# Nanobody recognition of a Bacillaceae histidine phosphatase family protein

The target was a histidine phosphatase family protein from Bacillaceae. Its binding site combined helices and loops, with aromatic, aliphatic and charged side chains. The binder was a nanobody that engaged it through all three CDR loops.

Target sequence: MDDTRYIWILRHGLTEYNEQRRYCGWSNPSLQSSWEPSSHLIKELNLPSSCLLFSSDLLRCQETASMVYPWKKPIIDQGWREIHFGTWEGKTYEDLKENPRYRQWLNDPSLVSPPGGETLSAFHFRIQEAWETAWNHGAENTVIFTHGGVIREWIKVAADQKPSLWHIPYGGGIKASFQEREGGRVCISLQVVPSTENDNG

Starting nanobody: EVQLVESGGGLVQAGGSLRLSCAASGSDLGGYENRWYRQAPGKQRELVASIDRDGDTDYVDSVKGRFTISRDNAENTLYLQMNSLKPEDTAVYYCWDNPNRFLDLEYWGQGTQVTVSS

Folding the sequences together gives this model.
């Protein structure tokens, strides 16, 4: 039987670095004490109670997972970490905008990397590996807690789509479905969760 | 300091056209994504159009075929060509910039008023 498999790939909640617009890659801040997923967010995610659960090892992801799935212990996989910003960790765009290497990186992140950080190709490759690991478990429902940059890269890896037009709030993400068919894995649907619609309230 | 300054708004009759401009300083447009948003009185701000680093565009359904987003990287300016304007297009229009795919940066302009009379 060829069954549809469902993936939720979800962004961690808000940290102090995020609020301050600071690069937050392998830096390991906790969630802000005031941040929690709203009841509306939880309802709109429509998450399965029975799933294979993954998380980045970084605290912000693990803490988010424990708020959403307090009864489950995730498989920790460092492949779901945000990109490493090296010496740019904790810096803002304003701190870096006159740095020639930073401007080169903004122009084409494939040609340079943050000093002491991760190349874009290394980032891409480890996300591919983390995705294959998650897929090879064979679960009908898989939930992954990760980071904004990872989700954007995963959309390219898993579905060959451009992520630039997608808004993913803290605690939100992408719900996707896949089928294995002759010729390989096929992405059937992608949608942002919670769904984006005009707020009539 | 990053500054985005919109211009080109005004009063126009239904069926008319306007071209909005957004001049950026302190940030290079096209680093990752640029957008136009609008906010009508009493409503939430809504996305109108977007353009990514490669120049690929997208539009909200209500403006498809009438509006065109574009960017001139050499002049560091974002544009919105608005044709066949309707009273429903009346709003303050805002330029938006995210110079980097790895941050949720949001730089906003001050807005420019567009008023479409019947």

All structures and outcomes here were computed, not measured in an assay. Each variant was compared with its parent, the best design up to that point. Numbering is sequential along each chain and follows no antibody scheme.

## p.Ser50Asp + p.Arg101Asn + p.Leu105Ile

The binder's Ser50 (CDR2) grazed target Leu165. In CDR3, Arg101 formed a salt bridge with target Glu153 but lay near the like-charged Lys156, and Leu105 rested on target Arg21 and Tyr93. Following these mutations, the binder was predicted to bind about as tightly as the parent, which was kept. Asp50 packed on Leu165, Asn101 made a backbone hydrogen bond to target Arg152, and Ile105 retained only Tyr93. Gains and losses may have cancelled.

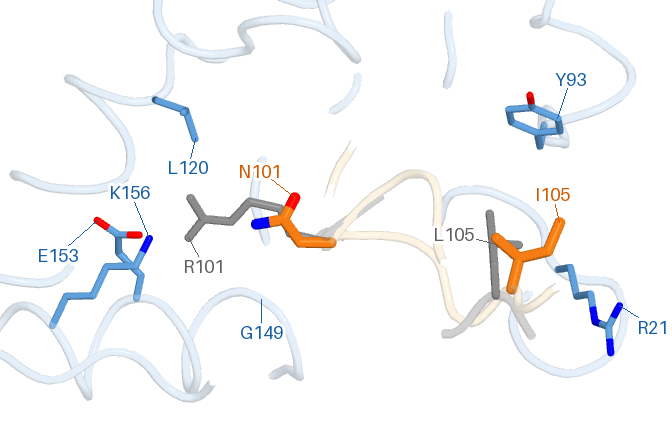
Close-up of p.Arg101Asn + p.Leu105Ile with target Arg21, Tyr93, Glu153 and Lys156, showing old side chains in gray, new ones in orange and target residues in blue. Here and below, any dashes link polar atoms that lie close in one sampled model; the text goes by what most predictions agree on, which may be fewer bonds.

## p.Asp104Pro

Asp104 (CDR3) formed salt bridges with target Arg11 and Arg152 and a hydrogen bond to Tyr170. In the model, proline appeared to impair binding, and it was discarded. No reliable pose emerged. Proline lacks a carboxylate and restricts the backbone, and either could explain the decline.

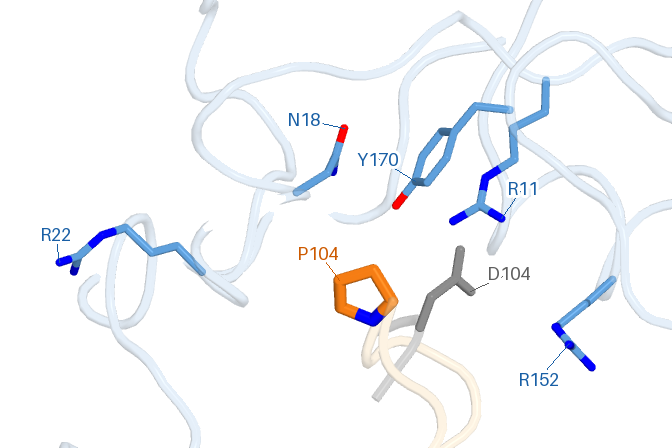
The p.Asp104Pro site with target Arg11, Arg152 and Tyr170.

## p.Ser27Gly

Ser27 (CDR1) was hydrogen-bonded to target Tyr93. Predicted affinity showed no real departure from the parent, which remained. Gly27 scarcely reached Tyr93, and the binder's Asp58 lost contact with target Leu165, suggesting that neither interaction mattered much.

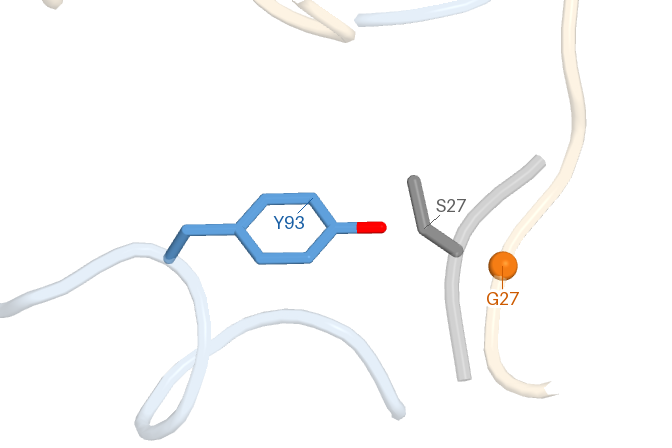
The p.Ser27Gly site with target Tyr93.

## p.Gly26Pro + p.Glu106Asp

Gly26 (CDR1) brushed target Tyr93 and Lys97, and Glu106 (CDR3) brushed target Arg21. The computed effect on binding was neutral, and neither mutation was retained. Pro26 still grazed Lys97 and Asp106 grazed Arg21, so there was probably little to gain or lose.

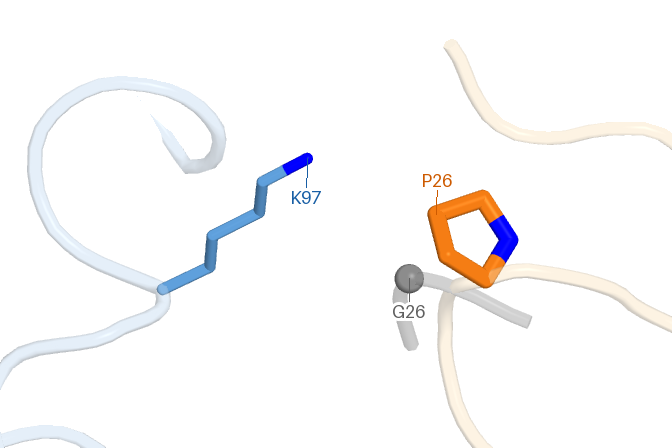
The p.Gly26Pro site with target Lys97.

## p.Gly31Leu + p.Asn100Ser

Gly31 (CDR1) made marginal contact with target Leu106, while Asn100 (CDR3) lay against target Tyr23 and Leu106. The variant was expected to bind far more avidly and became the parent. Leu31 remained marginal, but Ser100 formed a hydrogen bond to Tyr23; the binder's Asp58 left target Leu165. A small hydroxyl may fit well beside that tyrosine, although neither mutation was tested alone.

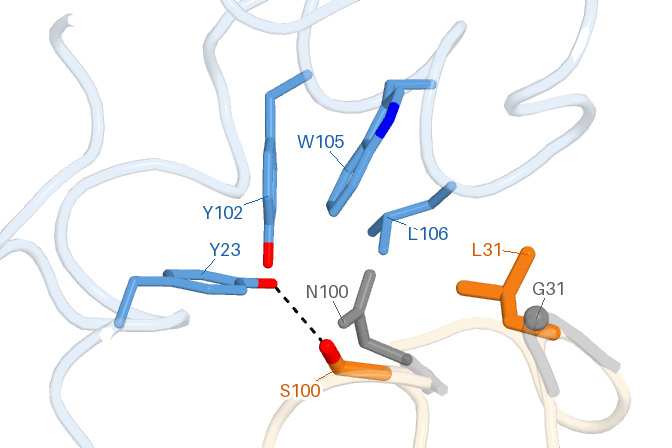
The p.Gly31Leu + p.Asn100Ser sites with target Tyr23 and Leu106.

## p.Asp56Glu

Asp56 (CDR2) packed against target Lys162 and formed a salt bridge with it. Relative to the parent, the mutation hardly altered the modeled association and was dropped. Glu56 kept the packing without the bridge, which was perhaps redundant given the other CDR2 aspartates nearby.

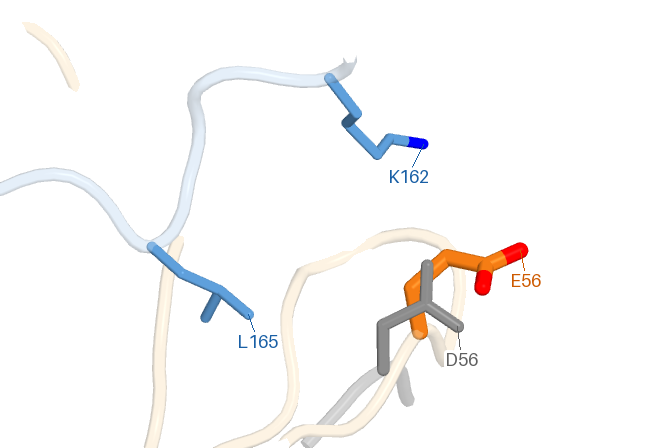
The p.Asp56Glu site with target Lys162 and Leu165.

## p.Leu31Gln

Leu31 lay just within reach of target Leu106. With glutamine there, the binder was predicted to bind about as tightly, so leucine stayed. Gln31 packed on Leu106, while the binder's Ser27 lost its hydrogen bond to target Tyr93. Position 31 apparently did not require a hydrophobic side chain.

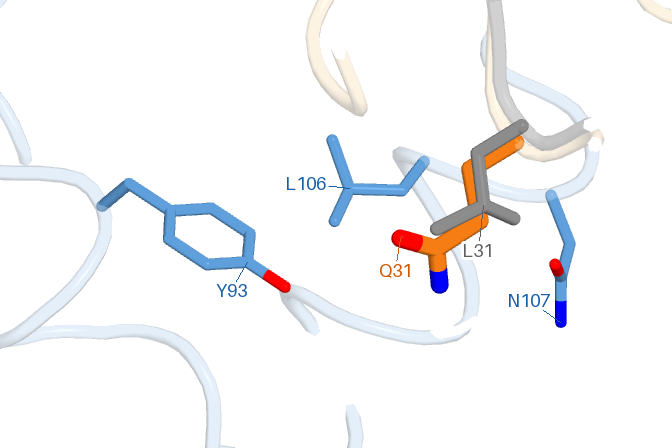
The p.Leu31Gln site with target Tyr93, Leu106 and Asn107.

## p.Tyr32Asn + p.Pro99Met

Tyr32 (CDR1) rested on target Ser164, and Pro99 (CDR3) on target Tyr93. As modeled, the pair appeared to impair binding severely and was rejected. Met99 still touched Tyr93, but Asn32 had no stable partner. The pose moved, and the binder's Arg101 traded its bridge to target Glu153 for packing on Pro109. Lost aromatic contact or a looser CDR3 could have been responsible.

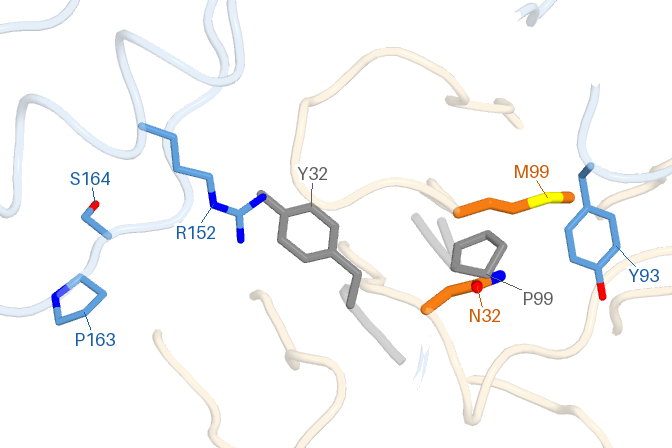
The p.Tyr32Asn + p.Pro99Met sites with target Tyr93 and Ser164.

## p.Phe102Trp

The binder's Phe102 (CDR3) occupied a pocket formed by target Tyr23, Ile83, Phe85, Trp105, Phe123 and Gly149. Predicted affinity improved with tryptophan, which was carried forward. Trp102 kept these contacts and reached target Leu120, although the binder's Asp104 lost its bridge to target Arg152. The larger ring probably filled the hydrophobic pocket more completely.

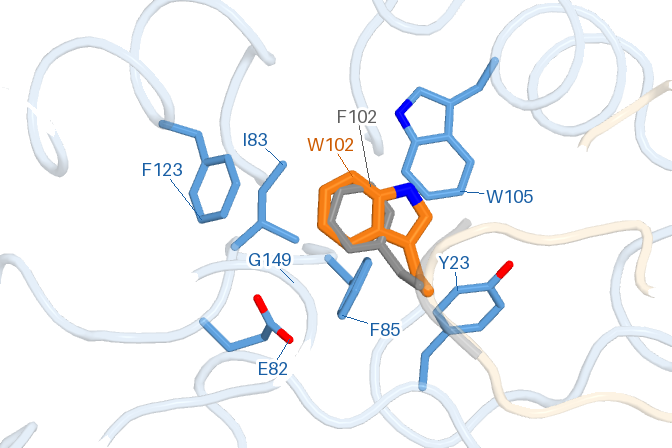
The p.Phe102Trp site with target Tyr23, Ile83, Phe85, Trp105 and Phe123.

## p.Trp102Val

Trp102 spanned that pocket, from target Tyr23 to Leu120. The computed effect of valine was strongly negative, and tryptophan stayed. Val102 reached only Tyr23 and Phe85. The pose shifted, separating the binder's Asp52 from target Lys162 and bringing its Arg35 near the like-charged target Arg152. Hydrophobicity without bulk seemed insufficient to anchor the loop.

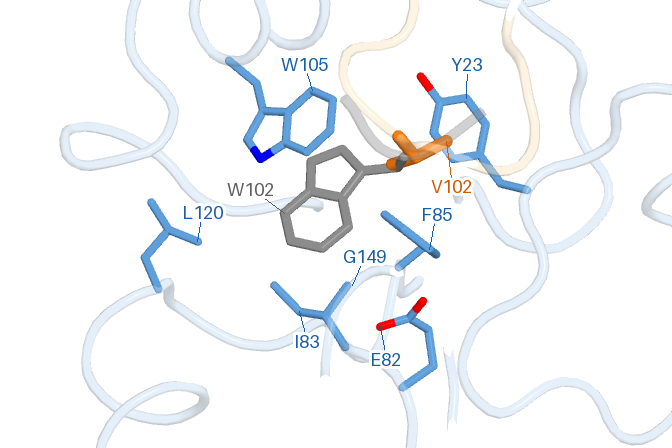
The p.Trp102Val site with target Tyr23, Ile83, Phe85, Trp105 and Leu120.

## p.Arg101Ile

Arg101 formed a salt bridge with target Glu153. The isoleucine variant was expected to bind more avidly and replaced the parent. Ile101 made a backbone hydrogen bond to target Arg152 and also packed against it. Asn101 had made that bond in a neutral combination, so the added nonpolar packing may have been the advantage.

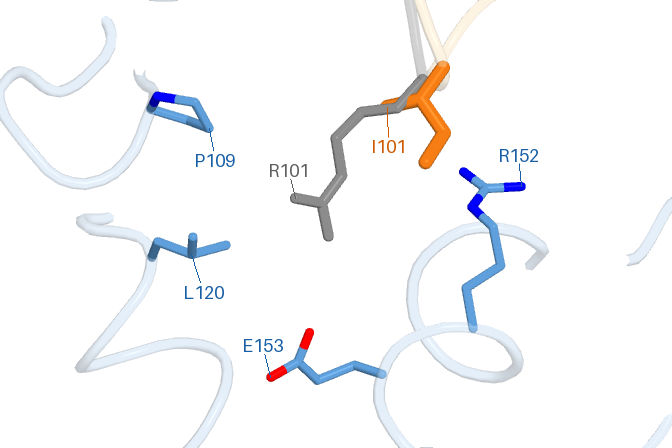
The p.Arg101Ile site with target Pro109, Leu120, Arg152 and Glu153.

## p.Thr57Asn

Thr57 (CDR2) had no persistent target contact. Relative to the parent, asparagine left the predicted association essentially unchanged and was not kept. Asn57 also lacked a partner. Contacts appeared elsewhere, from the binder's Leu31 to target Asn107 and its Leu47 to target Asn200, without evident benefit.

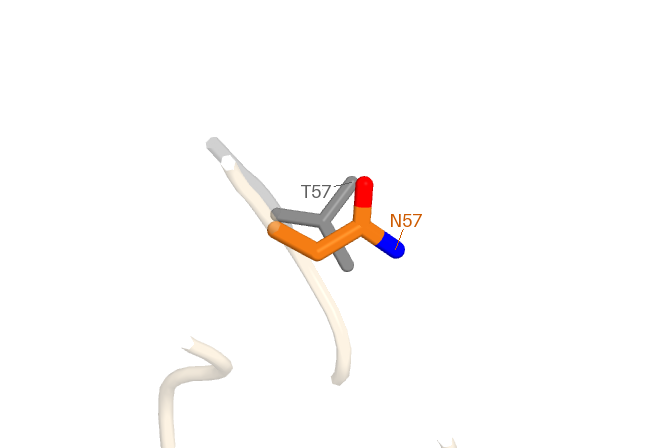
The p.Thr57Asn site, with no target residue close enough to draw.

## p.Tyr32Ser + p.Glu33Tyr + p.Asn98Lys

In CDR1, Tyr32 was hydrogen-bonded to the backbone of target Ser164, and Glu33 lay on target Leu165. Asn98 (CDR3) had no regular partner. Following these mutations, the binder was predicted to bind more tightly, and all were adopted.

Tyr33 packed on Leu165, whereas Ser32 and Lys98 made no lasting contact. The binder's Leu31 gained target Arg103 and Asn107, and Ile101 gained Leu165, while several polar contacts lapsed, including binder Asp54 with target Lys162. A ring plausibly suited Leu165 better than a carboxylate, but no mutation was isolated. Tyr32, at least, was dispensable here.

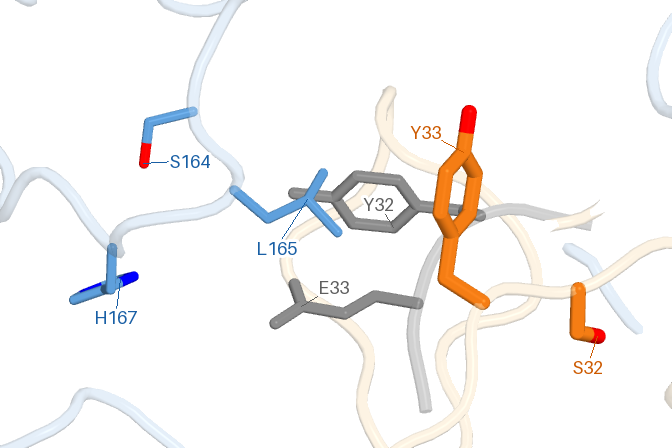
The p.Tyr32Ser + p.Glu33Tyr sites with target Ser164, Leu165 and His167.

## p.Pro99Ile

Pro99 packed against target Tyr93. In the model, isoleucine appeared to impair binding, so proline remained. Ile99 preserved that contact, but the binder's Gly26, Asp52 and Ile101 lost target Lys97, Lys162 and Leu165, respectively. These scattered losses suggested that proline helped by holding CDR3 in shape.

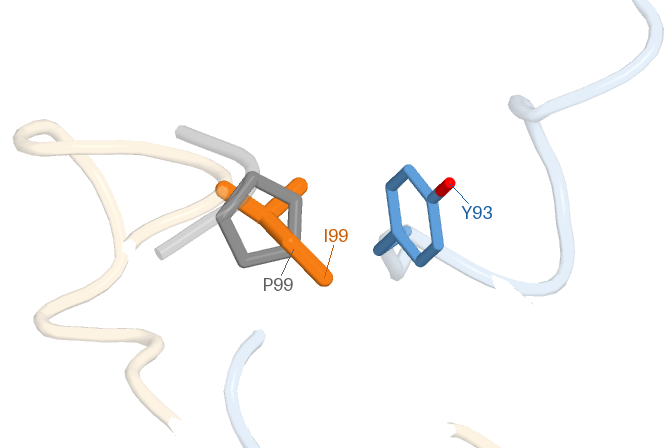
The p.Pro99Ile site with target Tyr93.

## p.Ser27Asp + p.Pro99Tyr + p.Glu106Asn

Ser27 now only skimmed target Tyr93, Pro99 rested on it, and the binder's Glu106 had no steady partner. Predicted affinity declined sharply, and the parent stood. Asp27 and Tyr99 both hydrogen-bonded to Tyr93, and Tyr99 packed on it and on target Leu106. Asp27 bridged to target Arg103 as the binder's Asp28 and Leu31 lost that residue; Asn106 stayed unengaged. The new contacts did not explain the decline, but every variant lacking Pro99 had fared worse.

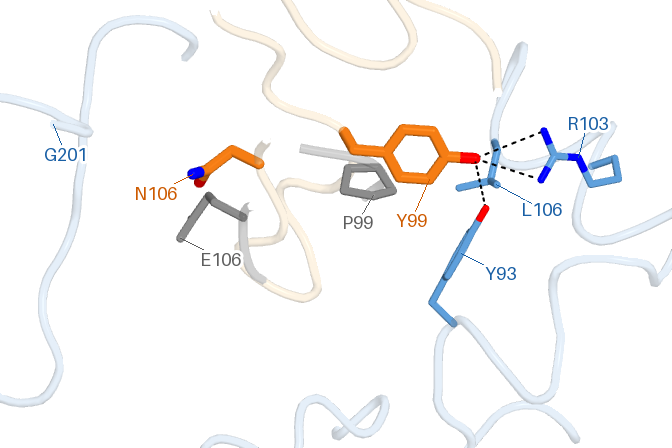
The p.Pro99Tyr + p.Glu106Asn sites with target Tyr93, Arg103 and Leu106.

## p.Asp28Trp + p.Asp104Trp

Asp28 (CDR1) formed a salt bridge with target Arg103. Asp104 bridged to target Arg11 and hydrogen-bonded to Tyr170 and, through a backbone bond, to Arg21. The computed effect was strongly negative, and both mutations were discarded. Trp28 lay on target Arg103 and Leu106, Trp104 lay on Arg21, and the pose changed. Packing apparently could not replace charge pairing, though the blame could not be apportioned.

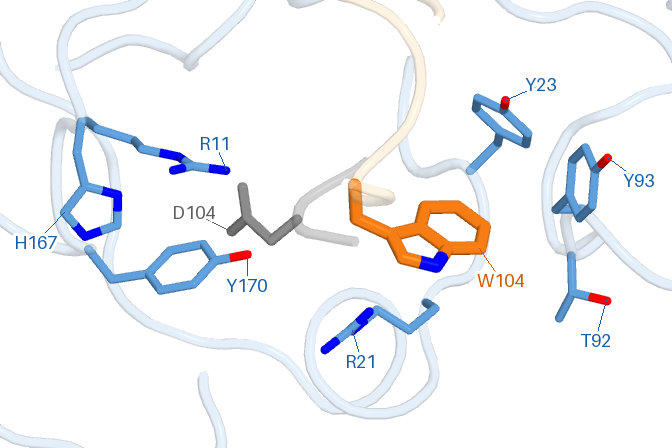
The p.Asp104Trp site with target Arg11, Arg21 and Tyr170.

## The resulting design

The best design carried p.Gly31Leu + p.Tyr32Ser + p.Glu33Tyr + p.Asn98Lys + p.Asn100Ser + p.Arg101Ile + p.Phe102Trp. It was predicted to bind far better than the starting nanobody, with a confidently modeled interface.

Final nanobody: EVQLVESGGGLVQAGGSLRLSCAASGSDLGLSYNRWYRQAPGKQRELVASIDRDGDTDYVDSVKGRFTISRDNAENTLYLQMNSLKPEDTAVYYCWDKPSIWLDLEYWGQGTQVTVSS

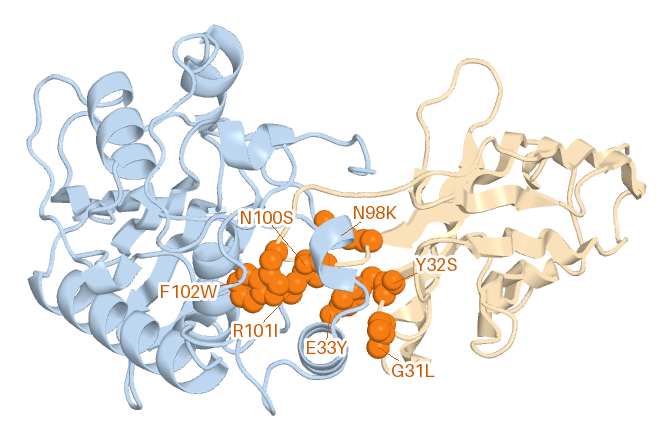
The final complex, with the target in pale blue, the binder in pale orange and side chains differing from the start as orange spheres.

## What the target wanted

The predictions favored an interface centered on CDR3: a large aromatic at binder position 102, filling the pocket around target Phe85 and Trp105; proline at 99, against target Tyr93; isoleucine at 101, near target Arg152 and Leu165; and aspartate at 104, facing target Arg11 and Tyr170. Ser100 beside target Tyr23 and Tyr33 on target Leu165 were favored only within combinations. The binder's Asp28 and Asp52 paired with target Arg103 and Lys162, though neither was tested alone, while positions 27, 31, 56 and 57 tolerated the single substitutions tried.

The predictions argued against shrinking the binder's residue 102, replacing Pro99 or removing the carboxylate at 104, even when a replacement offered new contacts.